The target is a protein from Pancrustacea annotated as containing the N-terminal domain of proteasome component Ecm29.

Target sequence: MATATDELTLLERVFYRIGSAETDEQLQSAVSKFLPPVLLKLSSQQDGVRKKVMELLIHINKRIKSRPLIQLPVESLLLQYQDPAASSFVTNFTIIYIKLGYPRLPIARQAELASSLVNSLEGKPQPHQDRLANL

Starting minibinder: MSKKKKARESIRNLRKELREFLKNNSELMDDDFKEQIEEALEFLEEVLEKVYALEDEEEEEEEQ

A model of the two together, with the target as the first chain:
């Protein structure tokens, strides 16, 4: 399990990558790569790590607002939202970014995301498969 | 319970758990994030109603 120092170092590097992005493509790539795992760090039992995550999310929010054309990693965020092992606060924070990404999607993708969100709220599992290989 | 009732209950449960989280973590939570989470839950309600409204329209057309 990573130490608090290792997690804080990773979060500082993510902060730099987000802040140094100079194009839509660079920011989209950094957000797509780092936003989902940053949200999972909200589960940390260490107050310092959670505080740093909150600061990073504020930074990320400002960057997302400044570039309205970037796509958010909605597929990865949906998987996190649907994970039954996720704590409610990880789920609630993840919903923020699903909401922010939704209007940026093409209409057909909006319909797909909406259907998936409704299925999750109804208690239906994500349609990634339960493998028969469990036999 | 119907699918619509289960979905609405899921949103209510998320709100309940959010409130418990805020009580336990108030020093970590920026007021802006509290507002954003509430707006995201409203977003889920809007998506739910839009999807179900479309389903109701399809049922009416099939009955014609």
């Amino acid at each position: 399990m990573a130490t608090a120092t290792d997690e804080l170092t990773l979060l500082e590097r993510v902060f730099y990558r987000i802040g140094s992005a100079e194009t839509d493509e660079q920011l989209q790539s950094a957000v797509s790569k780092f936003l989902p795992p940053v949200l999972l760090k909200l589960s940390s039992q260490q107050d310092g790590v959670r505080k740093k995550v909150m600061e990073l999310l504020i930074h990320i929010n400002k960057r997302i607002k400044s570039r309205p054309l970037i796509q958010l990693p909605v597929e990865s965020l949906l998987l996190q939202y649907q994970d039954p092992a996720a704590s409610s606060f990880v789920t609630n924070f993840t919903i923020i970014y699903i909401k922010l990404g939704y209007p940026r999607l093409p209409i057909a993708r909006q319909a797909e995301l909406a259907s998936s969100l409704v299925n999750s709220l109804e208690g239906k599992p994500q349609p990634h498969q339960d493998r028969l290989a469990n036999l | 319970m119907s699918k619509k009732k289960k979905a609405r209950e899921s949103i209510r449960n998320l709100r309940k758990e959010l409130r418990e989280f805020l009580k336990n973590n108030s020093e970590l939570m920026d007021d802006d994030f509290k507002e954003q989470i509430e707006e995201a839950l409203e977003f889920l309600e809007e998506v739910l109603e839009k999807v179900y409204a479309l389903e109701d329209e399809e049922e009416e057309e099939e009955e014609q």

Structures and effects here are all computational: a prediction, not an assay, decided each outcome.

The first mutant combined F21W and L48W. Binder F21 had rested on target F89 and F93, and binder L48 on target V118. It behaved as a severely compromised binder in the prediction, and the starting design remained the incumbent. No reliable pose emerged. Either tryptophan may have been too bulky.

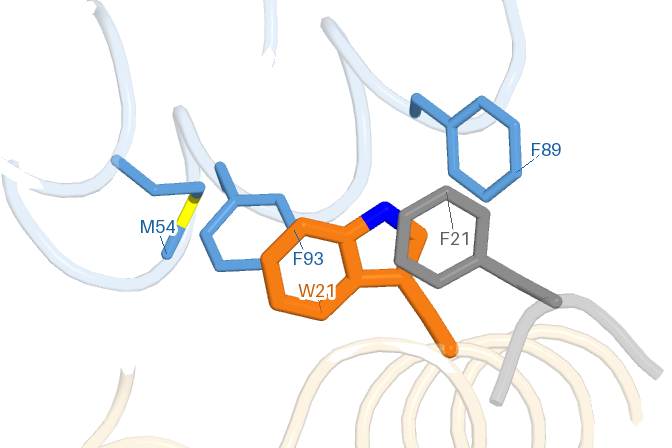
F21W near target M54, F89 and F93, with the old side chain gray, the new one orange and target residues blue. Each close-up shows one of several predicted models, with close polar atoms joined by dashes; the discussion ignores those that don't recur across predictions.

K6R and N25Y changed two residues on the first helix, where K6 had grazed target L121 and E122, and N25 target R50. This mutant was predicted to be the stronger binder and became the incumbent. R6 hydrogen-bonded to the backbone of target E122, while Y25 hydrogen-bonded to target R50 and lay against K51 and M54. Binder E17 also gained a hydrogen bond to target N92, and binder E39 a salt bridge to K99, though some packing was lost. The larger side chains plausibly reached across gaps, but their shares cannot be separated.

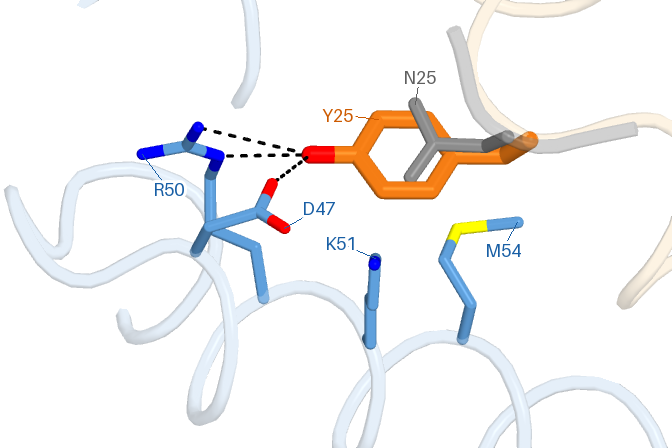
N25Y near target D47, R50, K51 and M54, with the old binder laid onto the new pose.

F43E replaced a ring on the second helix that sat against target K99, Y102 and L117. Relative to the incumbent, it was predicted to bind far worse, and no dependable pose was found. Even with a lysine nearby, a carboxylate was probably a poor substitute for a broad nonpolar surface.

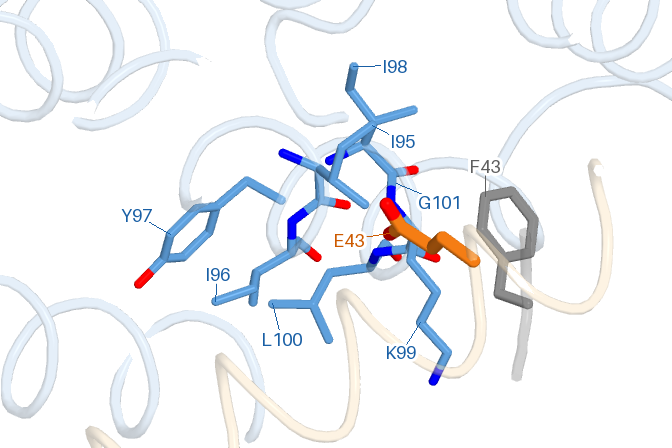
F43E near target I95, I98 and K99, with the mutant laid onto the earlier design's pose.

L18F and L44Y exchanged leucines that touched target N92 and F93, and target I95, respectively. The pair behaved as a badly compromised binder in the prediction. Its placement was uncertain, so crowding by one or both rings is only a guess.

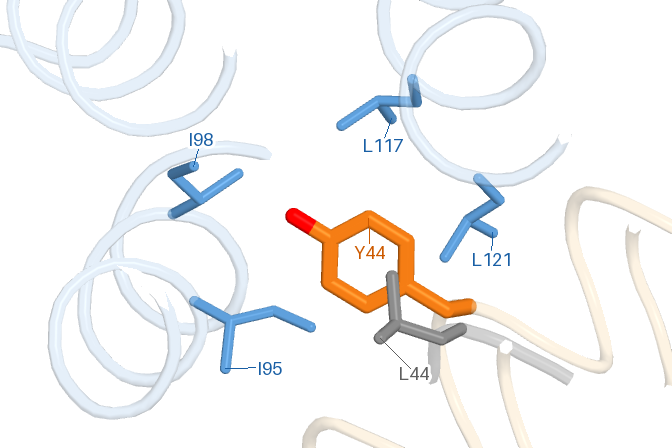
L44Y near target I95, I98, L117 and L121.

The F33S mutant removed a ring lying among target M54, L57, I58, F93 and I96. It was predicted to be the weaker binder. S33 only brushed target I58 and N61, and binder E17 lost its hydrogen bond to N92. Serine presumably left this hydrophobic patch unfilled.

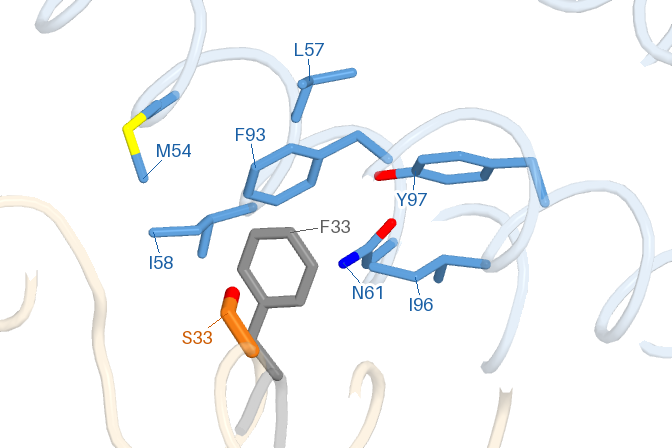
F33S near target M54, L57, I58, F93 and I96.

L28R altered a leucine at the end of the first helix that leaned on target K51. Relative to the incumbent, its predicted binding was much worse. No trustworthy pose was obtained, but a positive charge beside that lysine may have been repelled.

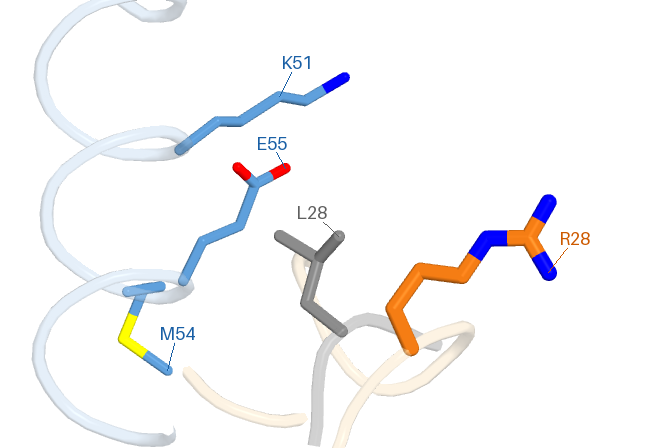
L28R near target K51, M54 and E55.

E17T changed the glutamate that hydrogen-bonded to target N92. In the prediction it behaved as a binder equivalent to the incumbent, and E17 stayed. Threonine nestled against target S88 and N92, perhaps making up for the hydrogen bond.

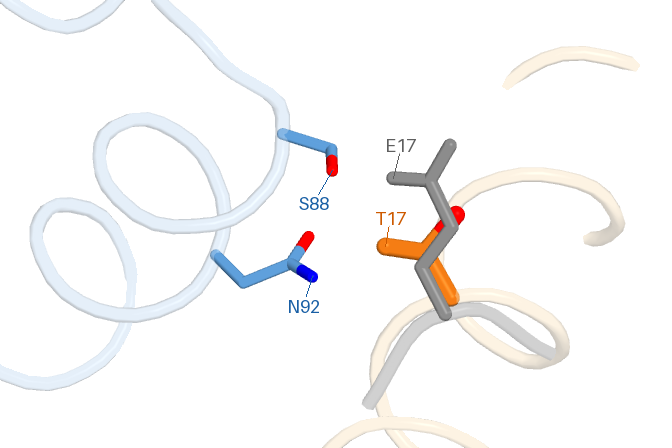
E17T near target S88 and N92.

The next mutant carried D30E and Y52N. D30, in the binder's loop, had formed a salt bridge with target K62, while Y52 had covered target V118 and hydrogen-bonded to E122. It was predicted to be the weaker binder by a wide margin, with no credible pose. Since D30E preserved the charge, losing the tyrosine seemed the likelier cause, though neither swap was made alone.

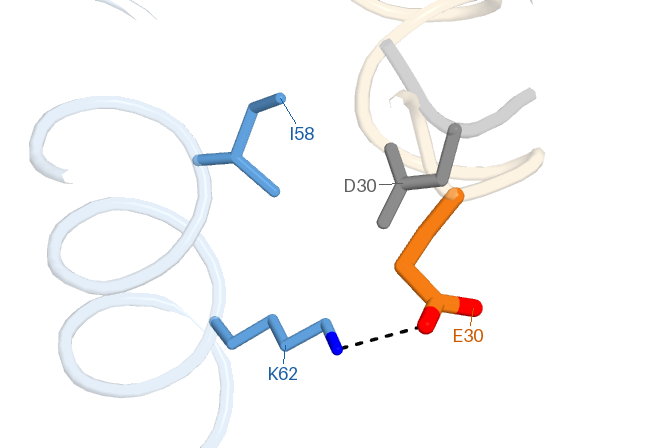
D30E near target I58 and K62.

K3R and Y52S changed that same tyrosine along with a lysine resting on target E122. Relative to the incumbent, the pair was expected to bind far worse. R3 gained a salt bridge to target E122 and a hydrogen bond to N119, but S52 made no lasting contact, and binder R6 lost its bond to the E122 backbone. Serine was probably too short to stand in for tyrosine.

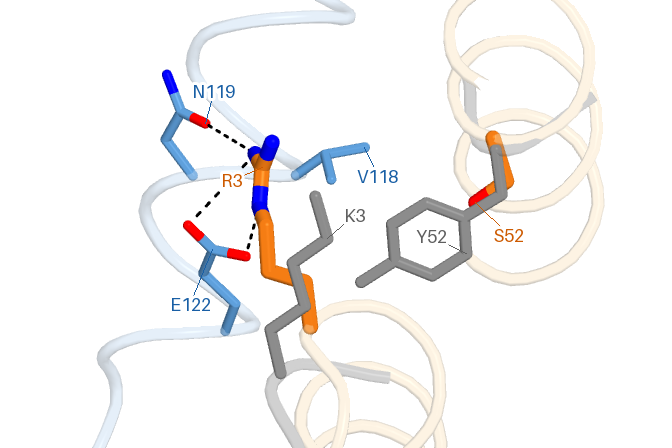
K3R and Y52S near target V118, N119 and E122.

A7L and I11L changed two residues lying against target L121, with A7 also touching E122. The mutant behaved as a heavily compromised binder in the prediction and had no reliable pose. Leucine may not have fitted the alanine's space, although the altered branching at position 11 could also have mattered.

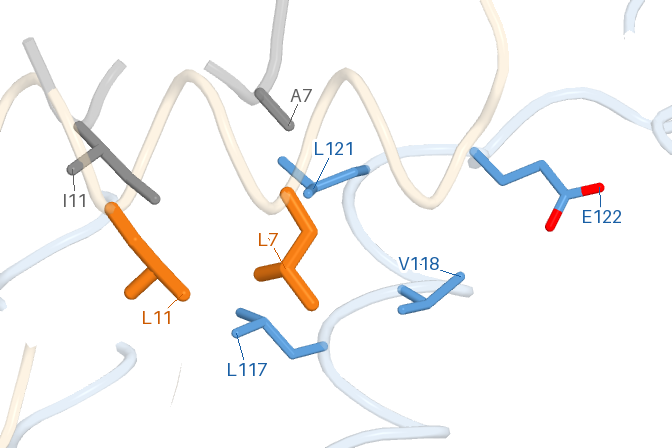
A7L and I11L near target L117, V118, L121 and E122.

The Q36S mutant shortened a side chain that hydrogen-bonded to target N61. It was predicted to be the stronger binder and took over as incumbent. S36 kept a hydrogen bond to N61 and added one to target K65. A compact hydroxyl may have served both partners with less flexibility to lose than glutamine.

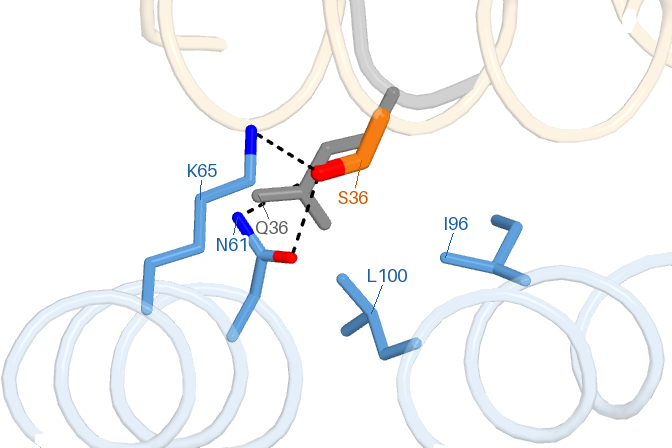
Q36S near target N61, K65, I96 and L100.

L18M and F21I came together. L18 had touched target N92, and F21 target M54, F89 and F93. Relative to the incumbent, the mutant was predicted to bind better, and both swaps were kept. M18 reached target F93 as well as N92, while I21 held F89 and F93 but gave up M54. Binder E17 gained contact with target S88 and a hydrogen bond to H128, although binder L14 and L44 lost some packing. A flexible chain and a smaller neighbor may together have let the helix settle more comfortably.

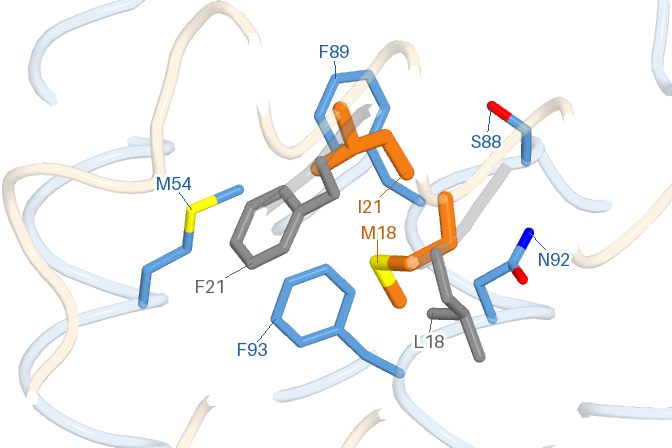
L18M and F21I near target M54, S88, F89, N92 and F93.

L48G removed the side chain that met target V118. It behaved as a greatly compromised binder in the prediction. G48 made no persistent contact, and binder E17 let go of target H128 as the first helix's contacts shifted. Glycine offers no side chain to bury and tends to destabilize helices, and both effects may have counted.

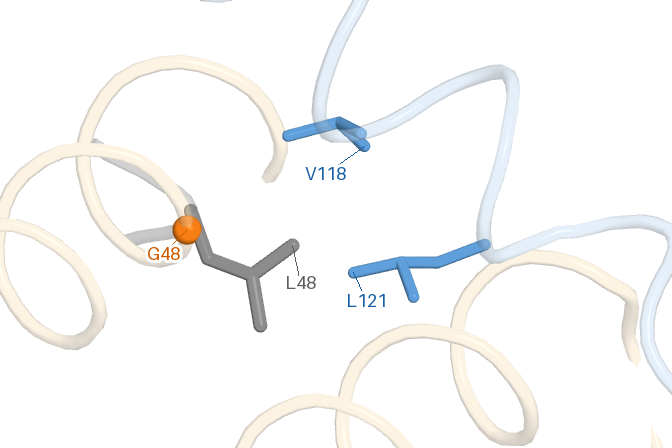
L48G near target V118 and L121.

The F33W mutant enlarged a ring then touching target I58, N61, F93 and I96. It was predicted to be much the weaker binder. W33 traded I58 for target L57, and binder M29 lost contact with F93, while binder E27 gained a salt bridge to target K51. Taken with F33S, this suggested a site sized for phenylalanine, which serine underfilled and tryptophan crowded.

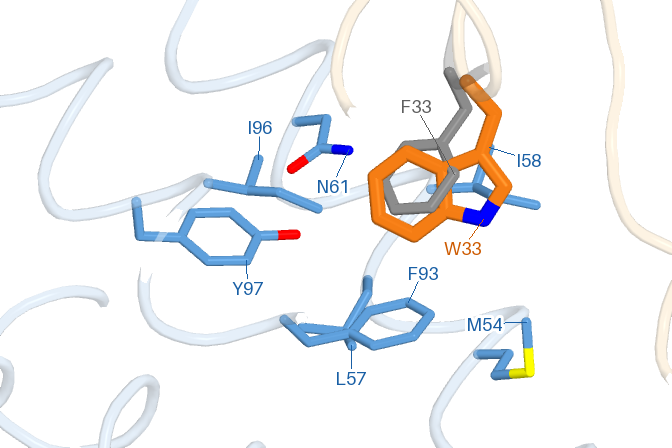
F33W near target L57, I58, N61, F93 and I96.

D30T took away the loop aspartate paired with target K62. Relative to the incumbent, it was expected to bind about the same and was not adopted. T30 merely grazed target I58. The salt bridge apparently contributed little, as is common for charge pairs exposed to water.

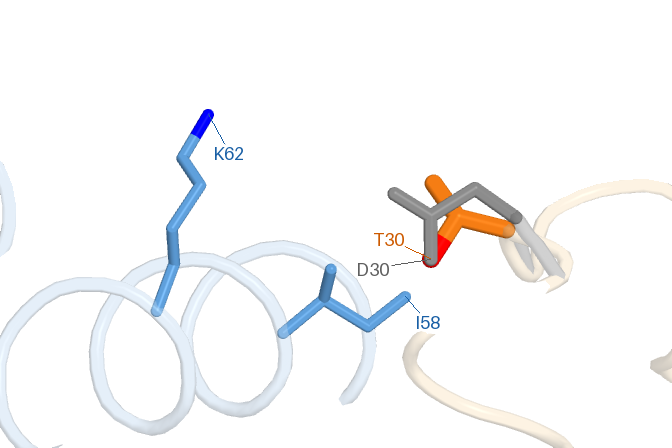
D30T near target I58 and K62.

K3R was then made alone, replacing the lysine on target E122. In the prediction it behaved as the incumbent's equal, and K3 stayed. Arginine again formed a salt bridge with E122, without evident benefit. Although the incumbent had since changed, this pointed to Y52S as the source of the earlier pair's large drop.

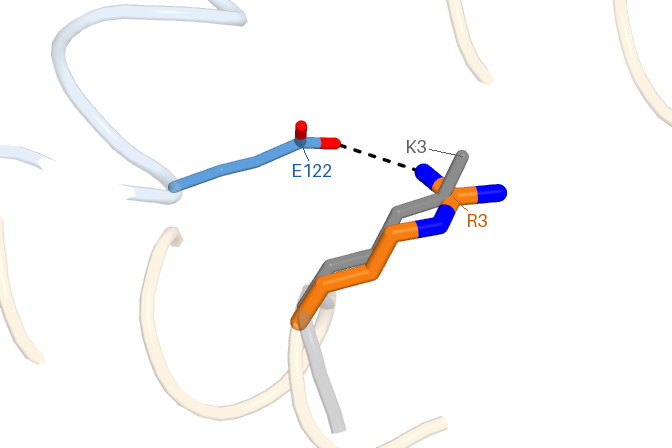
K3R near target E122.

The next mutant joined L28V and L41I. L28 had lain on target K51 and M54, while L41 had no regular target contact. It was predicted to be the weaker binder. V28 kept both partners and added target E55, and I41 stayed off the interface, but binder E17 lost target H128 and binder M18 lost F93. Both new residues are beta-branched and suit helices less than leucine, so either might have disturbed the fit.

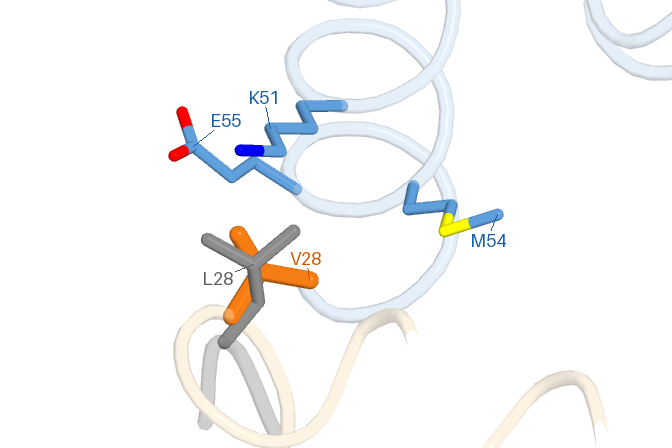
L28V near target K51, M54 and E55.

I11V trimmed a residue on target L121, and the accompanying E49L changed one with no consistent target contact. Relative to the incumbent, the pair was predicted to bind worse. V11 still touched L121, L49 stayed clear of the target, and binder E17 lost its hold on H128. Looser packing at position 11 was possible, but the contacts did not settle the cause.

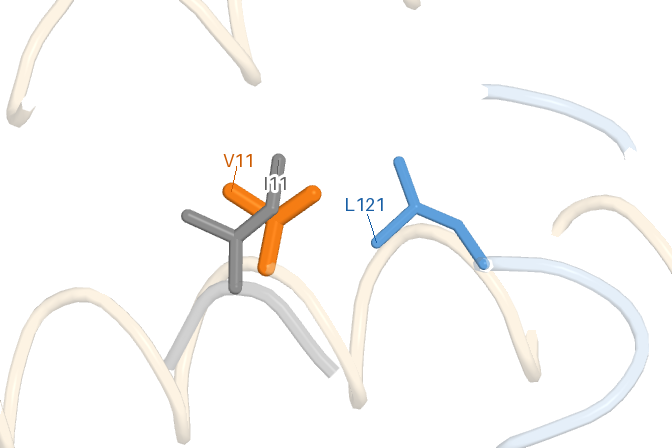
I11V near target L121.

K3R was also paired with L14Q, changing residues that sat on target E122 and I95, respectively. The mutant behaved as a binder equivalent to the incumbent in the prediction, and neither swap was kept. R3 formed its salt bridge, Q14 hydrogen-bonded to target Y81, and binder F43 picked up I95. The new polar contact may have offset the leucine's lost packing.

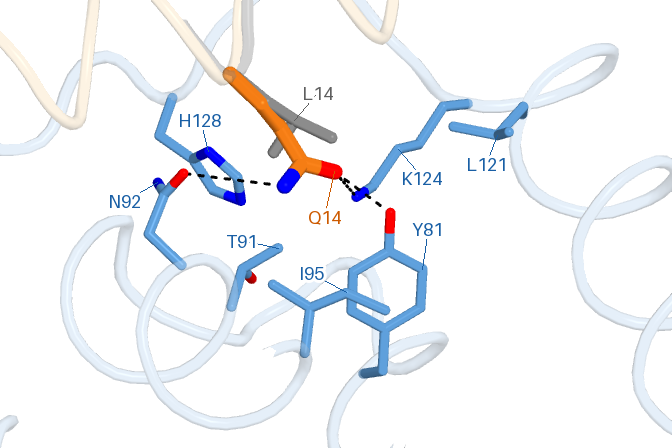
L14Q near target Y81, N92, I95 and L121.

The best design overall carried K6R, L18M, F21I, N25Y and Q36S. It was predicted to bind far better than the start, with a confidently modelled interface.

Final sequence: MSKKKRARESIRNLRKEMREILKNYSELMDDDFKESIEEALEFLEEVLEKVYALEDEEEEEEEQ

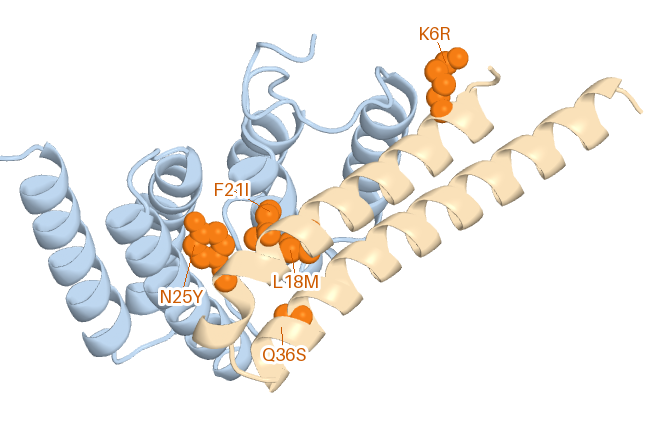
The final complex, with the target pale blue, the binder pale orange and side chains that differ from the start as orange spheres.

The predictions favored closely fitted nonpolar side chains along both binder helices. The clearest cases were binder F33 on target I58, F93 and I96, binder F43 on target I98, K99, Y102 and L117, and binder L48 on target V118. Paired swaps also supported keeping binder Y52 on target V118 and E122, retaining binder A7 and I11 against target L121, and placing binder M18 and I21 by target F93.

Around these, the predictions favored a small hydroxyl at binder position 36 for target N61 and K65 and, as a pair, arginine at 6 for the target E122 backbone and tyrosine at 25 for target D47, R50, K51 and M54. Binder positions 3, 14, 17 and 30 tolerated the alternatives tried, apart from the unresolved D30E, and individual salt bridges made little difference. The predictions argued against charge in place of binder L28 or F43, against stripping the side chain at 33, 48 or 52, and against bulkier rings at 33 and possibly at 18, 21, 44 and 48.